The target is a KH domain-containing protein from the DPANN group of archaea, and the sequence used here may be just one domain of it.

Target sequence: MKKVYDVKLMQWITLFENLSGVKVKDAFLRNGSINFIVNKGDLWRAVGKGGKTVKKIEGLIKKKIKIFEFDEDVCKFVANFIYPIKAEKIELEEGIINIYAQGAQTKGLLIGRESKNLKELKEILLRYFDIEGIKIV

The site combines helix residues such as Leu43, Trp44, Val47 and Val54, a strand including Lys66 and Ile67, and loops carrying Lys40, Gly48 to Gly51, Tyr83 and Lys86. Facing it is a helical minibinder of 72 residues.

Starting binder: SEEELDRIIEDELRAFFEFQGNEELRRRLREAFKRVRKIYRESGGKMSPEEAADLFYDEMERVQKEYNREKQ

The two are predicted to dock like this:
């Protein structure tokens, strides 16, 4: 597949896997946070009791982390990716993912400056899904 | 005390749902909390709040595995 991770990202993946006991399906840096995608059902182990594992990893890496589960349903994957932002509805229609958001502020957060957030979401989705595009509705 | 148990379990749920927004899973885990609270009450003081919280953490695993099987 796929991705060639730079040396820093590989080091963070290794640390995460060692401390959490959970395999990383994918990782990327976004908005100053390291995002780890884990297999479905592994999130609770990765977080650990009281969130202690996450707190320990963040302390060692000195960056915030986000962890979310992969899902084979692309709409559920998008919901996981954008969390804690909540869409009213996410649906796939002829290869286009439509994300329905309430209000200009939520839409702005999903799109990001110069569409950065939307471009990153599309890039990550294309690693796993055969989509044509994404719209914020 | 039940207040101590409630605080510990709410902290567990908060830590988990910082990263997870699944409302059906949240509902199932709140039902598991009710079951653990009943077990704690019925222990007649033989179970500490920490022991009950450990039971709840084990319940989180069971509920999630069950939920994920239904999605396969």

Every structure and binding effect described here is computed, not measured. Each candidate is made from the best design so far, called the parent, and compared with it.

## A hydroxyl at position 19

What does Phe19Tyr do to a first-helix ring that rests against the target's Leu43, Val47, Val54 and Lys66? The candidate ranks lower, and its position on the target becomes uncertain. A plausible reason is that the added hydroxyl is hard to accommodate on a mostly oily surface.

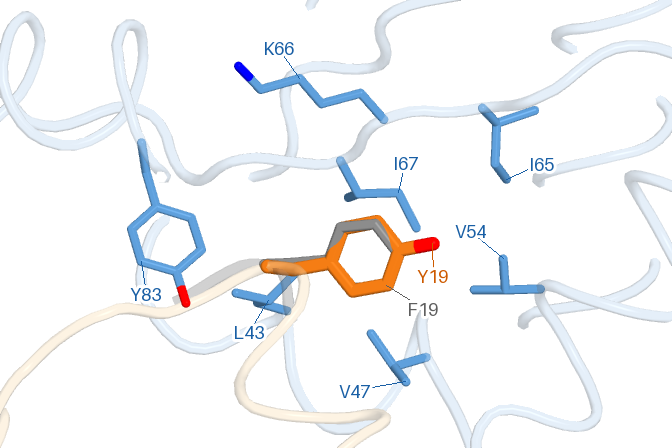
Phe19Tyr near the target's Leu43, Val47, Val54 and Lys66, with the old side chain gray, the new one orange and target residues blue. In every panel, a dashed line is a polar contact in that particular model; the text goes by what most predictions agree on, which may be fewer bonds.

## Valine at position 57

Tyr57, in the binder's third helix, lies against the target's Trp44, Gly48 and Lys49 and hydrogen bonds to the Trp44 backbone. How does Tyr57Val fare? Predicted affinity falls sharply, and no reliable binding arrangement emerges. Valine probably cannot span those residues, and it has no hydroxyl to offer.

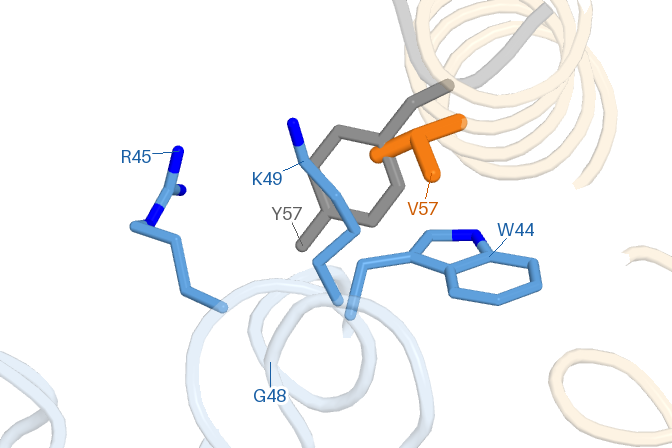
Tyr57Val beside the target's Trp44, Gly48 and Lys49.

## Leucine at position 17

What follows from Phe17Leu, at a first-helix residue that makes a backbone hydrogen bond to the target's Tyr83? Predicted binding is reduced, and the complex cannot be modelled with confidence. Leucine has the same backbone groups, so that contact does not explain the loss.

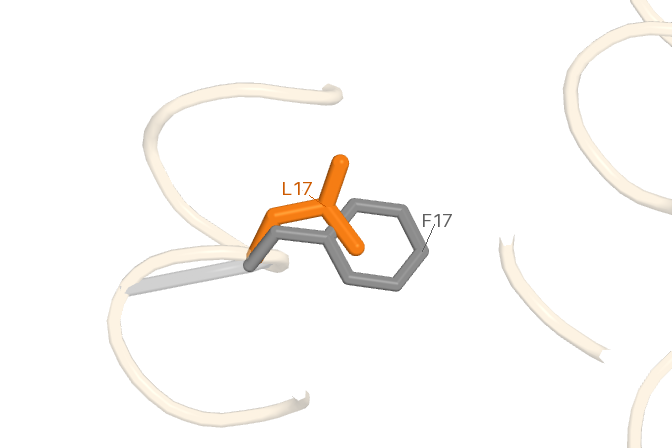
Phe17Leu, with no target residue close enough to be drawn.

## The loop and the third helix

In the binder, loop residue Gln20 touches the target's Leu43, while in the third helix Gln64 grazes Gly41 and Trp44, and Asn68 meets Lys40. What comes of Gln20Ser/Gln64Val/Asn68Tyr? It brings a large predicted gain and becomes the parent.

Ser20 makes a backbone hydrogen bond to the target's Tyr83, and Val64 settles against Trp44. Tyr68 covers Lys40 and Gly41 and hydrogen bonds to Glu69, though the binder's Tyr57 loses its bond to the Trp44 backbone. Added nonpolar contact and a less crowded loop may both help, but no edit can be credited alone.

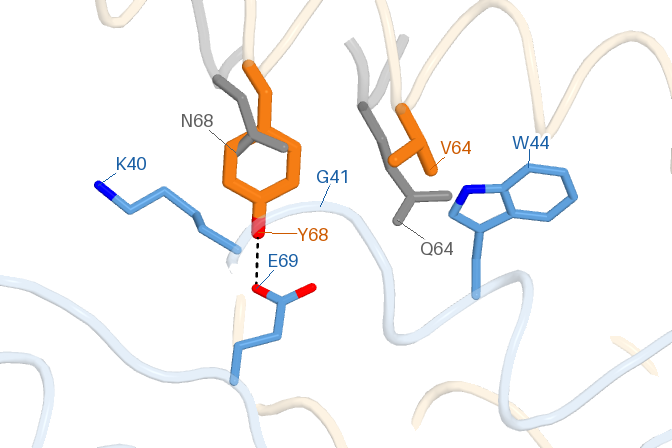
Asn68Tyr and Gln64Val with the target's Lys40, Gly41, Trp44 and Glu69.

## Leucine and alanine

The binder's Phe19 sits on the target's Leu43, Val47, Val54 and Lys66, and its second-helix Glu23 forms a salt bridge with Lys86. Where does Phe19Leu/Glu23Ala land? It ranks far lower, with no dependable placement. Leucine offers less surface than the ring and alanine cannot pair with lysine, so either could be responsible.

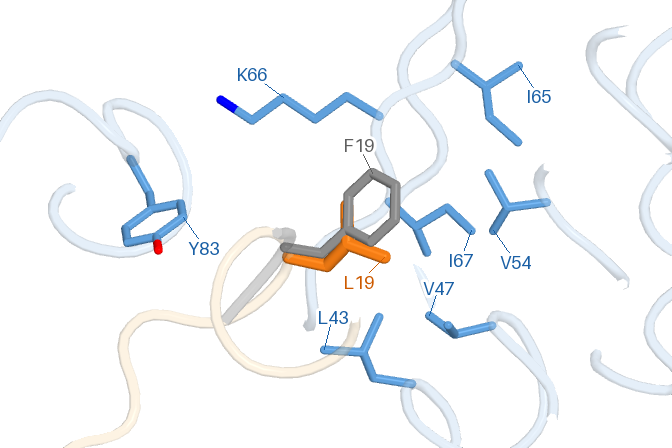
Phe19Leu among the target's Leu43, Val47, Val54 and Lys66.

## Two rings in the first helix

What about Phe17His/Phe19Tyr, changing both the residue bonded to the target's Tyr83 and the ring on its oily patch? This is a much poorer predicted binder. His17 keeps the backbone bond, and the binder's Ala15 gains contact with the target's Gly50. Tyr19 still touches Leu43, Val47 and Val54, but not Lys66. Tyrosine was unfavorable here alone, so it likely contributes, while histidine's share is unknown.

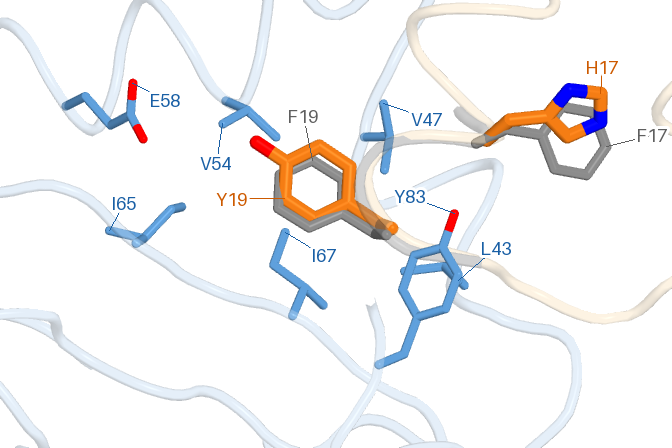
Phe19Tyr and Phe17His with the target's Leu43, Val47, Val54 and Tyr83.

## Aspartate at position 12

Glu12, in the binder's first helix, leans on the target's Lys49 and hydrogen bonds to the Gly50 backbone. What is the effect of Glu12Asp? Predicted affinity rises, and the edit is carried forward.

Asp12 gives up the Lys49 contact but keeps the hydrogen bond. The binder's Ala15 now meets the target's Gly50, and its Val64 reaches Gly41. With one less carbon between backbone and acid group, aspartate may let the helix sit closer to this glycine-rich loop.

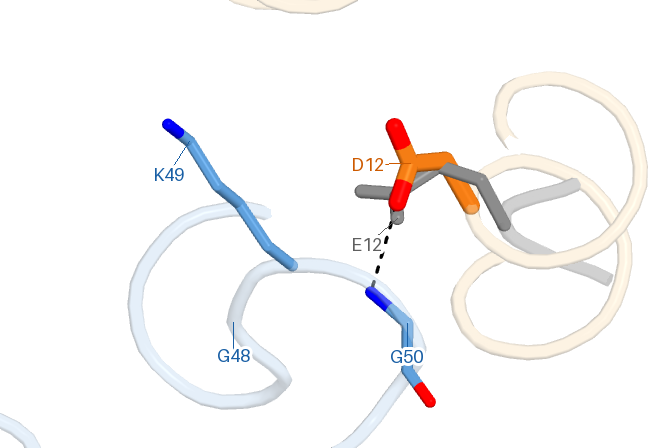
Glu12Asp beside the target's Gly48, Lys49 and Gly50.

## Positions 15, 16 and 54

The binder's Ala15 touches the target's Gly50, Phe16 touches Leu43 and Trp44, and third-helix Asp54 forms a salt bridge with Lys49. How does Ala15Leu/Phe16Ile/Asp54His compare? The predicted loss is large.

Leu15 reaches the target's Val47, Gly51 and Val54, Ile16 trades Leu43 for Val47, and His54 only brushes Lys49. The binder's Phe17 and Ser20 pick up contact with Trp44 as Tyr57 and Glu61 lose it. The new contacts apparently do not make up for the missing salt bridge and the rearrangement around the tryptophan.

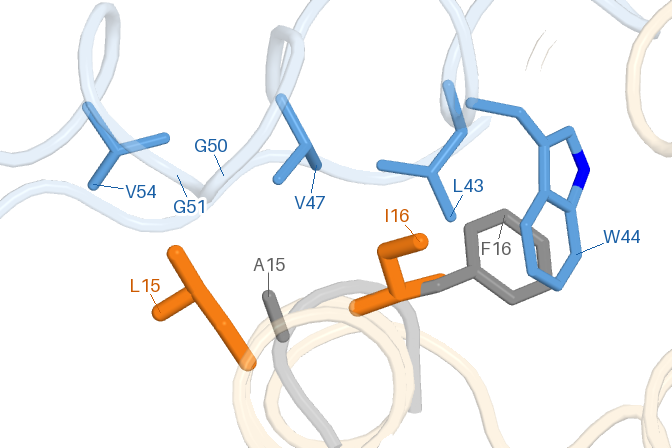
Phe16Ile and Ala15Leu with the target's Leu43, Trp44, Val47 and Gly50.

## Methionine at position 61

Glu61 lies against the target's Trp44 from the binder's third helix. What happens with Glu61Met? The candidate ranks much lower. Met61 still touches Trp44, though the binder's Val64 slips away from Gly41. The acid may suit this lysine- and arginine-rich site, but the contacts alone do not account for so large a drop.

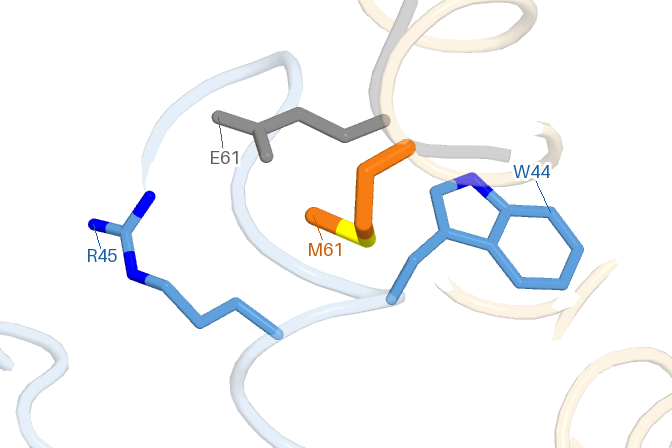
Glu61Met next to the target's Trp44 and Arg45.

## Glutamine and valine

How does the binder respond to Ala15Gln/Ser20Val, where alanine meets the target's Gly50 and serine has a backbone bond to Tyr83? Predicted binding is greatly reduced, and the binder has no well-defined position. Both replacements are larger, so crowding at either spot is plausible.

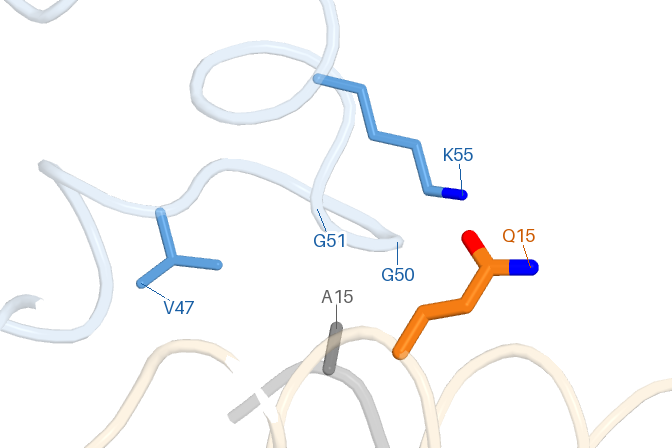
Ala15Gln near the target's Val47, Gly50, Gly51 and Lys55.

## Positions 11, 15 and 61

In the binder, first-helix Asp11 skims the target's Gly50, Ala15 rests on it, and Glu61 touches Trp44. What does Asp11Arg/Ala15Asn/Glu61Val bring? Predicted affinity drops steeply, leaving the docking unresolved. Removing two acids and adding an arginine probably suits a positively charged site poorly, and asparagine may crowd the loop.

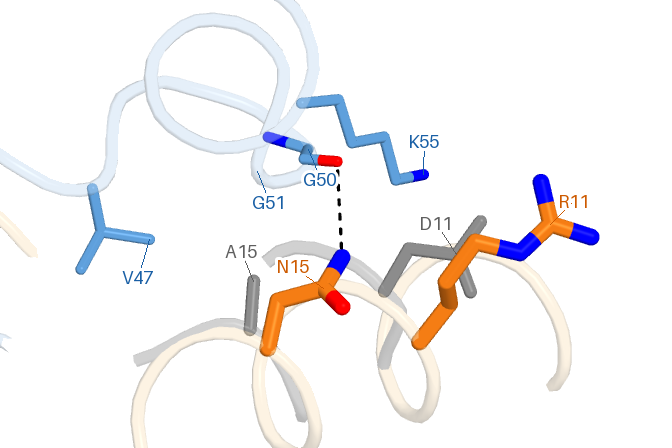
Ala15Asn and Asp11Arg near the target's Gly50, Gly51 and Lys55.

## One edit in each helix

The binder's Phe19 now reaches the target's Ile67 along with its earlier partners, Glu23 pairs with Lys86, and Tyr57 lies against Trp44, Gly48 and Lys49. How does Phe19Ser/Glu23Val/Tyr57Phe rank? Far lower, and without a trustworthy model of the complex. Losing the ring at 19 and the charge at 23 could easily mask any effect of removing the hydroxyl at 57.

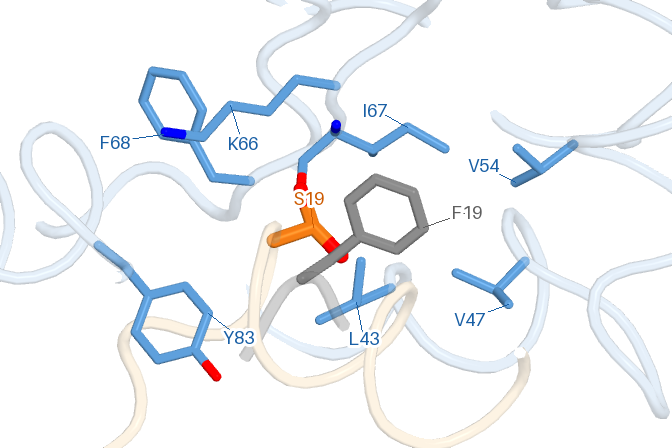
Phe19Ser with the target's Leu43, Val47, Val54, Lys66 and Ile67.

## Positions 16, 20 and 60

The binder's Phe16 touches the target's Leu43 and Trp44, Ser20 bonds to Tyr83, and third-helix Met60 lightly meets Trp44. What results from Phe16Tyr/Ser20Phe/Met60Asn? A large predicted loss.

Tyr16 keeps both contacts, and Asn60 sits against the target's Trp44. The binder's Tyr57 gains a hydrogen bond to Trp44, and Glu61 a salt bridge with Arg45. However, Phe20 contacts Leu43 instead of bonding to Tyr83, and the binder's Glu23 parts from Lys86. This suggests that a bulky ring displaces the loop, though the edits cannot be separated here.

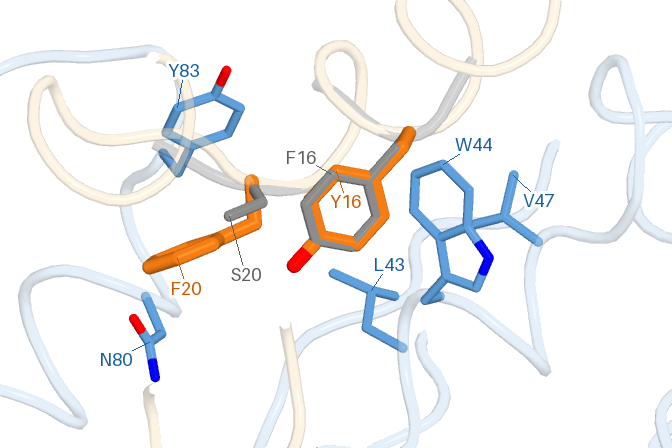
Phe16Tyr and Ser20Phe with the target's Leu43, Trp44 and Tyr83.

## Tyrosine and aspartate

What about Asp11Tyr/Glu23Asp, at binder residues that graze the target's Gly50 and pair with its Lys86, respectively? It is a poorer predicted binder. Yet Tyr11 covers Gly50 and hydrogen bonds to Lys55, and Asp23 keeps the salt bridge. These contacts do not explain the result, although the lost charge at 11 or the shorter reach at 23 might matter.

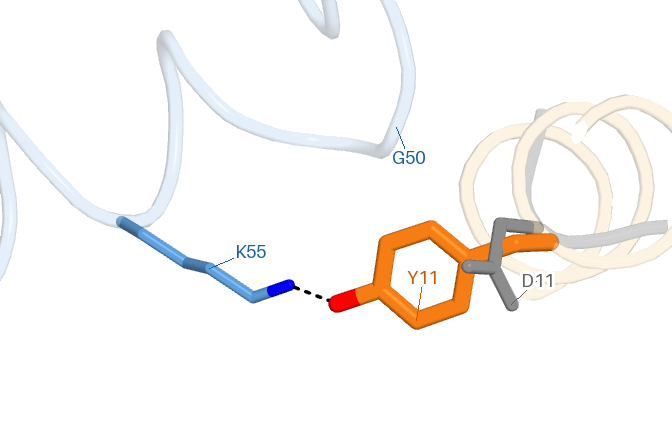
Asp11Tyr beside the target's Gly50 and Lys55.

## Methionine at position 20

What does Ser20Met do to the binder's loop, where serine makes a backbone hydrogen bond to the target's Tyr83? Predicted affinity falls a long way.

Met20 keeps that bond and adds contact with the target's Leu43, but the binder's Glu23 loses Lys86 and its Val64 loses Gly41. The same salt bridge disappeared in the candidate with Phe20. A large side chain here seems to shift the binder, which also fits glutamine's replacement by serine being part of a predicted gain.

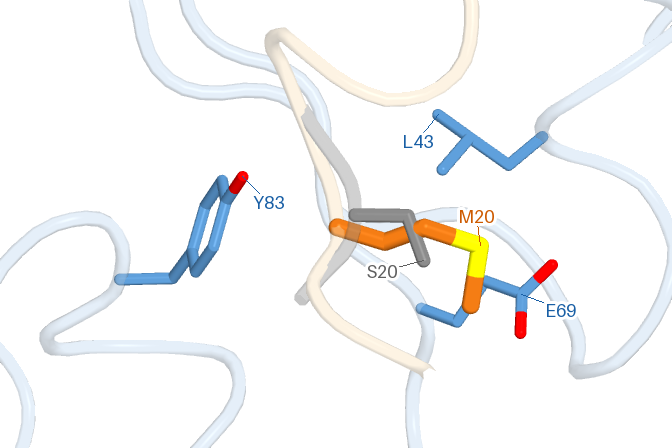
Ser20Met with the target's Leu43, Glu69 and Tyr83.

## Glutamine at position 60

The binder's Met60 has only a glancing contact with the target's Trp44. How does Met60Gln turn out? It ranks lower. Gln60 finds no lasting partner on the target, and the binder's Tyr57 loses Gly48, although Asp12 gains contact with Gly50. Methionine may provide nonpolar support near the tryptophan that an amide cannot.

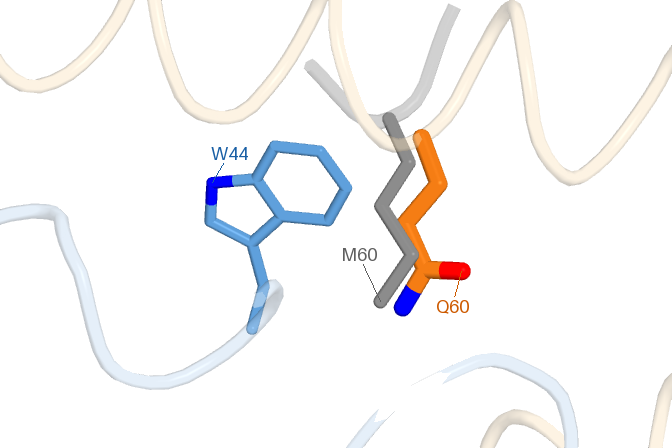
Met60Gln near the target's Trp44.

## Positions 16 and 53

The binder's Phe16 lies against the target's Leu43 and Trp44, while third-helix Ala53 has no consistent target contact. What does Phe16Tyr/Ala53Asp do? Predicted binding is improved, and both edits are kept.

Tyr16 holds the same contacts, and Asp53 just reaches the target's Lys49. The binder's Tyr57 loses its packing against Gly48, and Lys71 moves away from the target's like-charged Lys76, though that also happens in several lower-ranked candidates. Extra negative charge near Lys49 may help, but neither edit was tried alone. Tyr16 is evidently tolerated, which points to the other edits in Phe16Tyr/Ser20Phe/Met60Asn as the likelier cause of that loss.

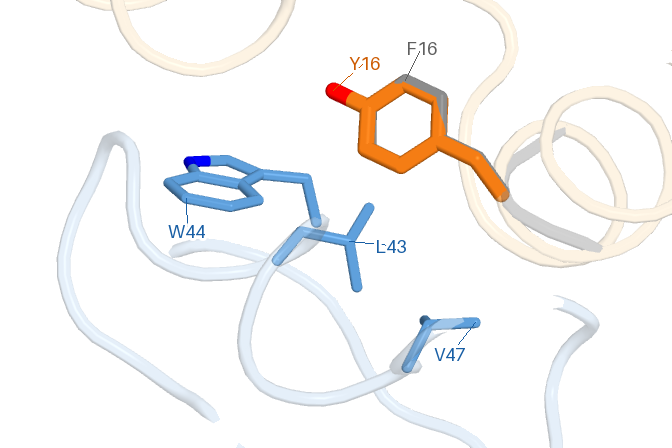
Phe16Tyr with the target's Leu43, Trp44 and Val47.

This candidate is the best design overall. It carries Glu12Asp/Phe16Tyr/Gln20Ser/Ala53Asp/Gln64Val/Asn68Tyr, ranks far higher than the starting binder and has a confidently predicted interface.

Final binder: SEEELDRIIEDDLRAYFEFSGNEELRRRLREAFKRVRKIYRESGGKMSPEEADDLFYDEMERVVKEYYREKQ

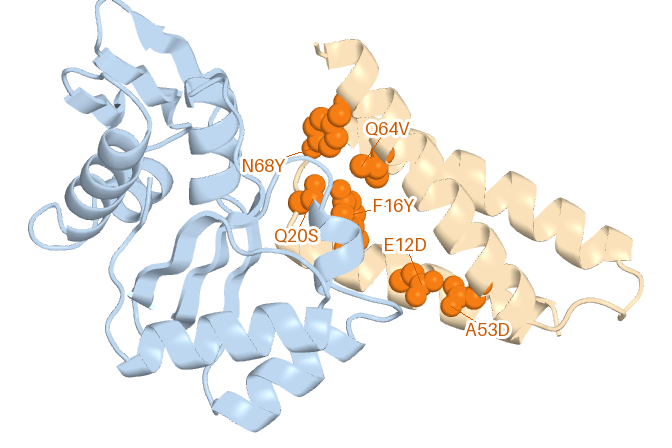
The whole final complex, with the target pale blue, the binder pale orange and side chains that differ from the start as orange spheres.

The predictions favor a binder that covers the target's nonpolar surface with aromatic rings. Phenylalanine at binder position 19 suits the patch formed by Leu43, Val47, Val54 and Ile67, and phenylalanine or tyrosine at 16 spans Leu43 and Trp44. The binder's Tyr57, Met60, Glu61 and Val64 also gather around Trp44, with Tyr57 hydrogen bonding to the target's Gly48 and Lys49 backbone in the final model. Tyr68 extends the interface to the target's Lys40, Gly41 and Glu69. Phe17 is favored too, for reasons its contacts leave open.

Around that core, the predictions favor acids and small residues: aspartate at binder position 12 for the target's Gly50 backbone, Glu23 for Lys86, and Asp54, perhaps helped by Asp53, for Lys49. Alanine at 15 and serine at 20 appear to allow a close fit, although the evidence for 15, 23, 53 and 54 comes only from combined edits. The changes to avoid are bulk at 20, a hydroxyl or smaller side chain at 19, loss of the ring at 57, a polar amide at 60 and removal of the acid at 61.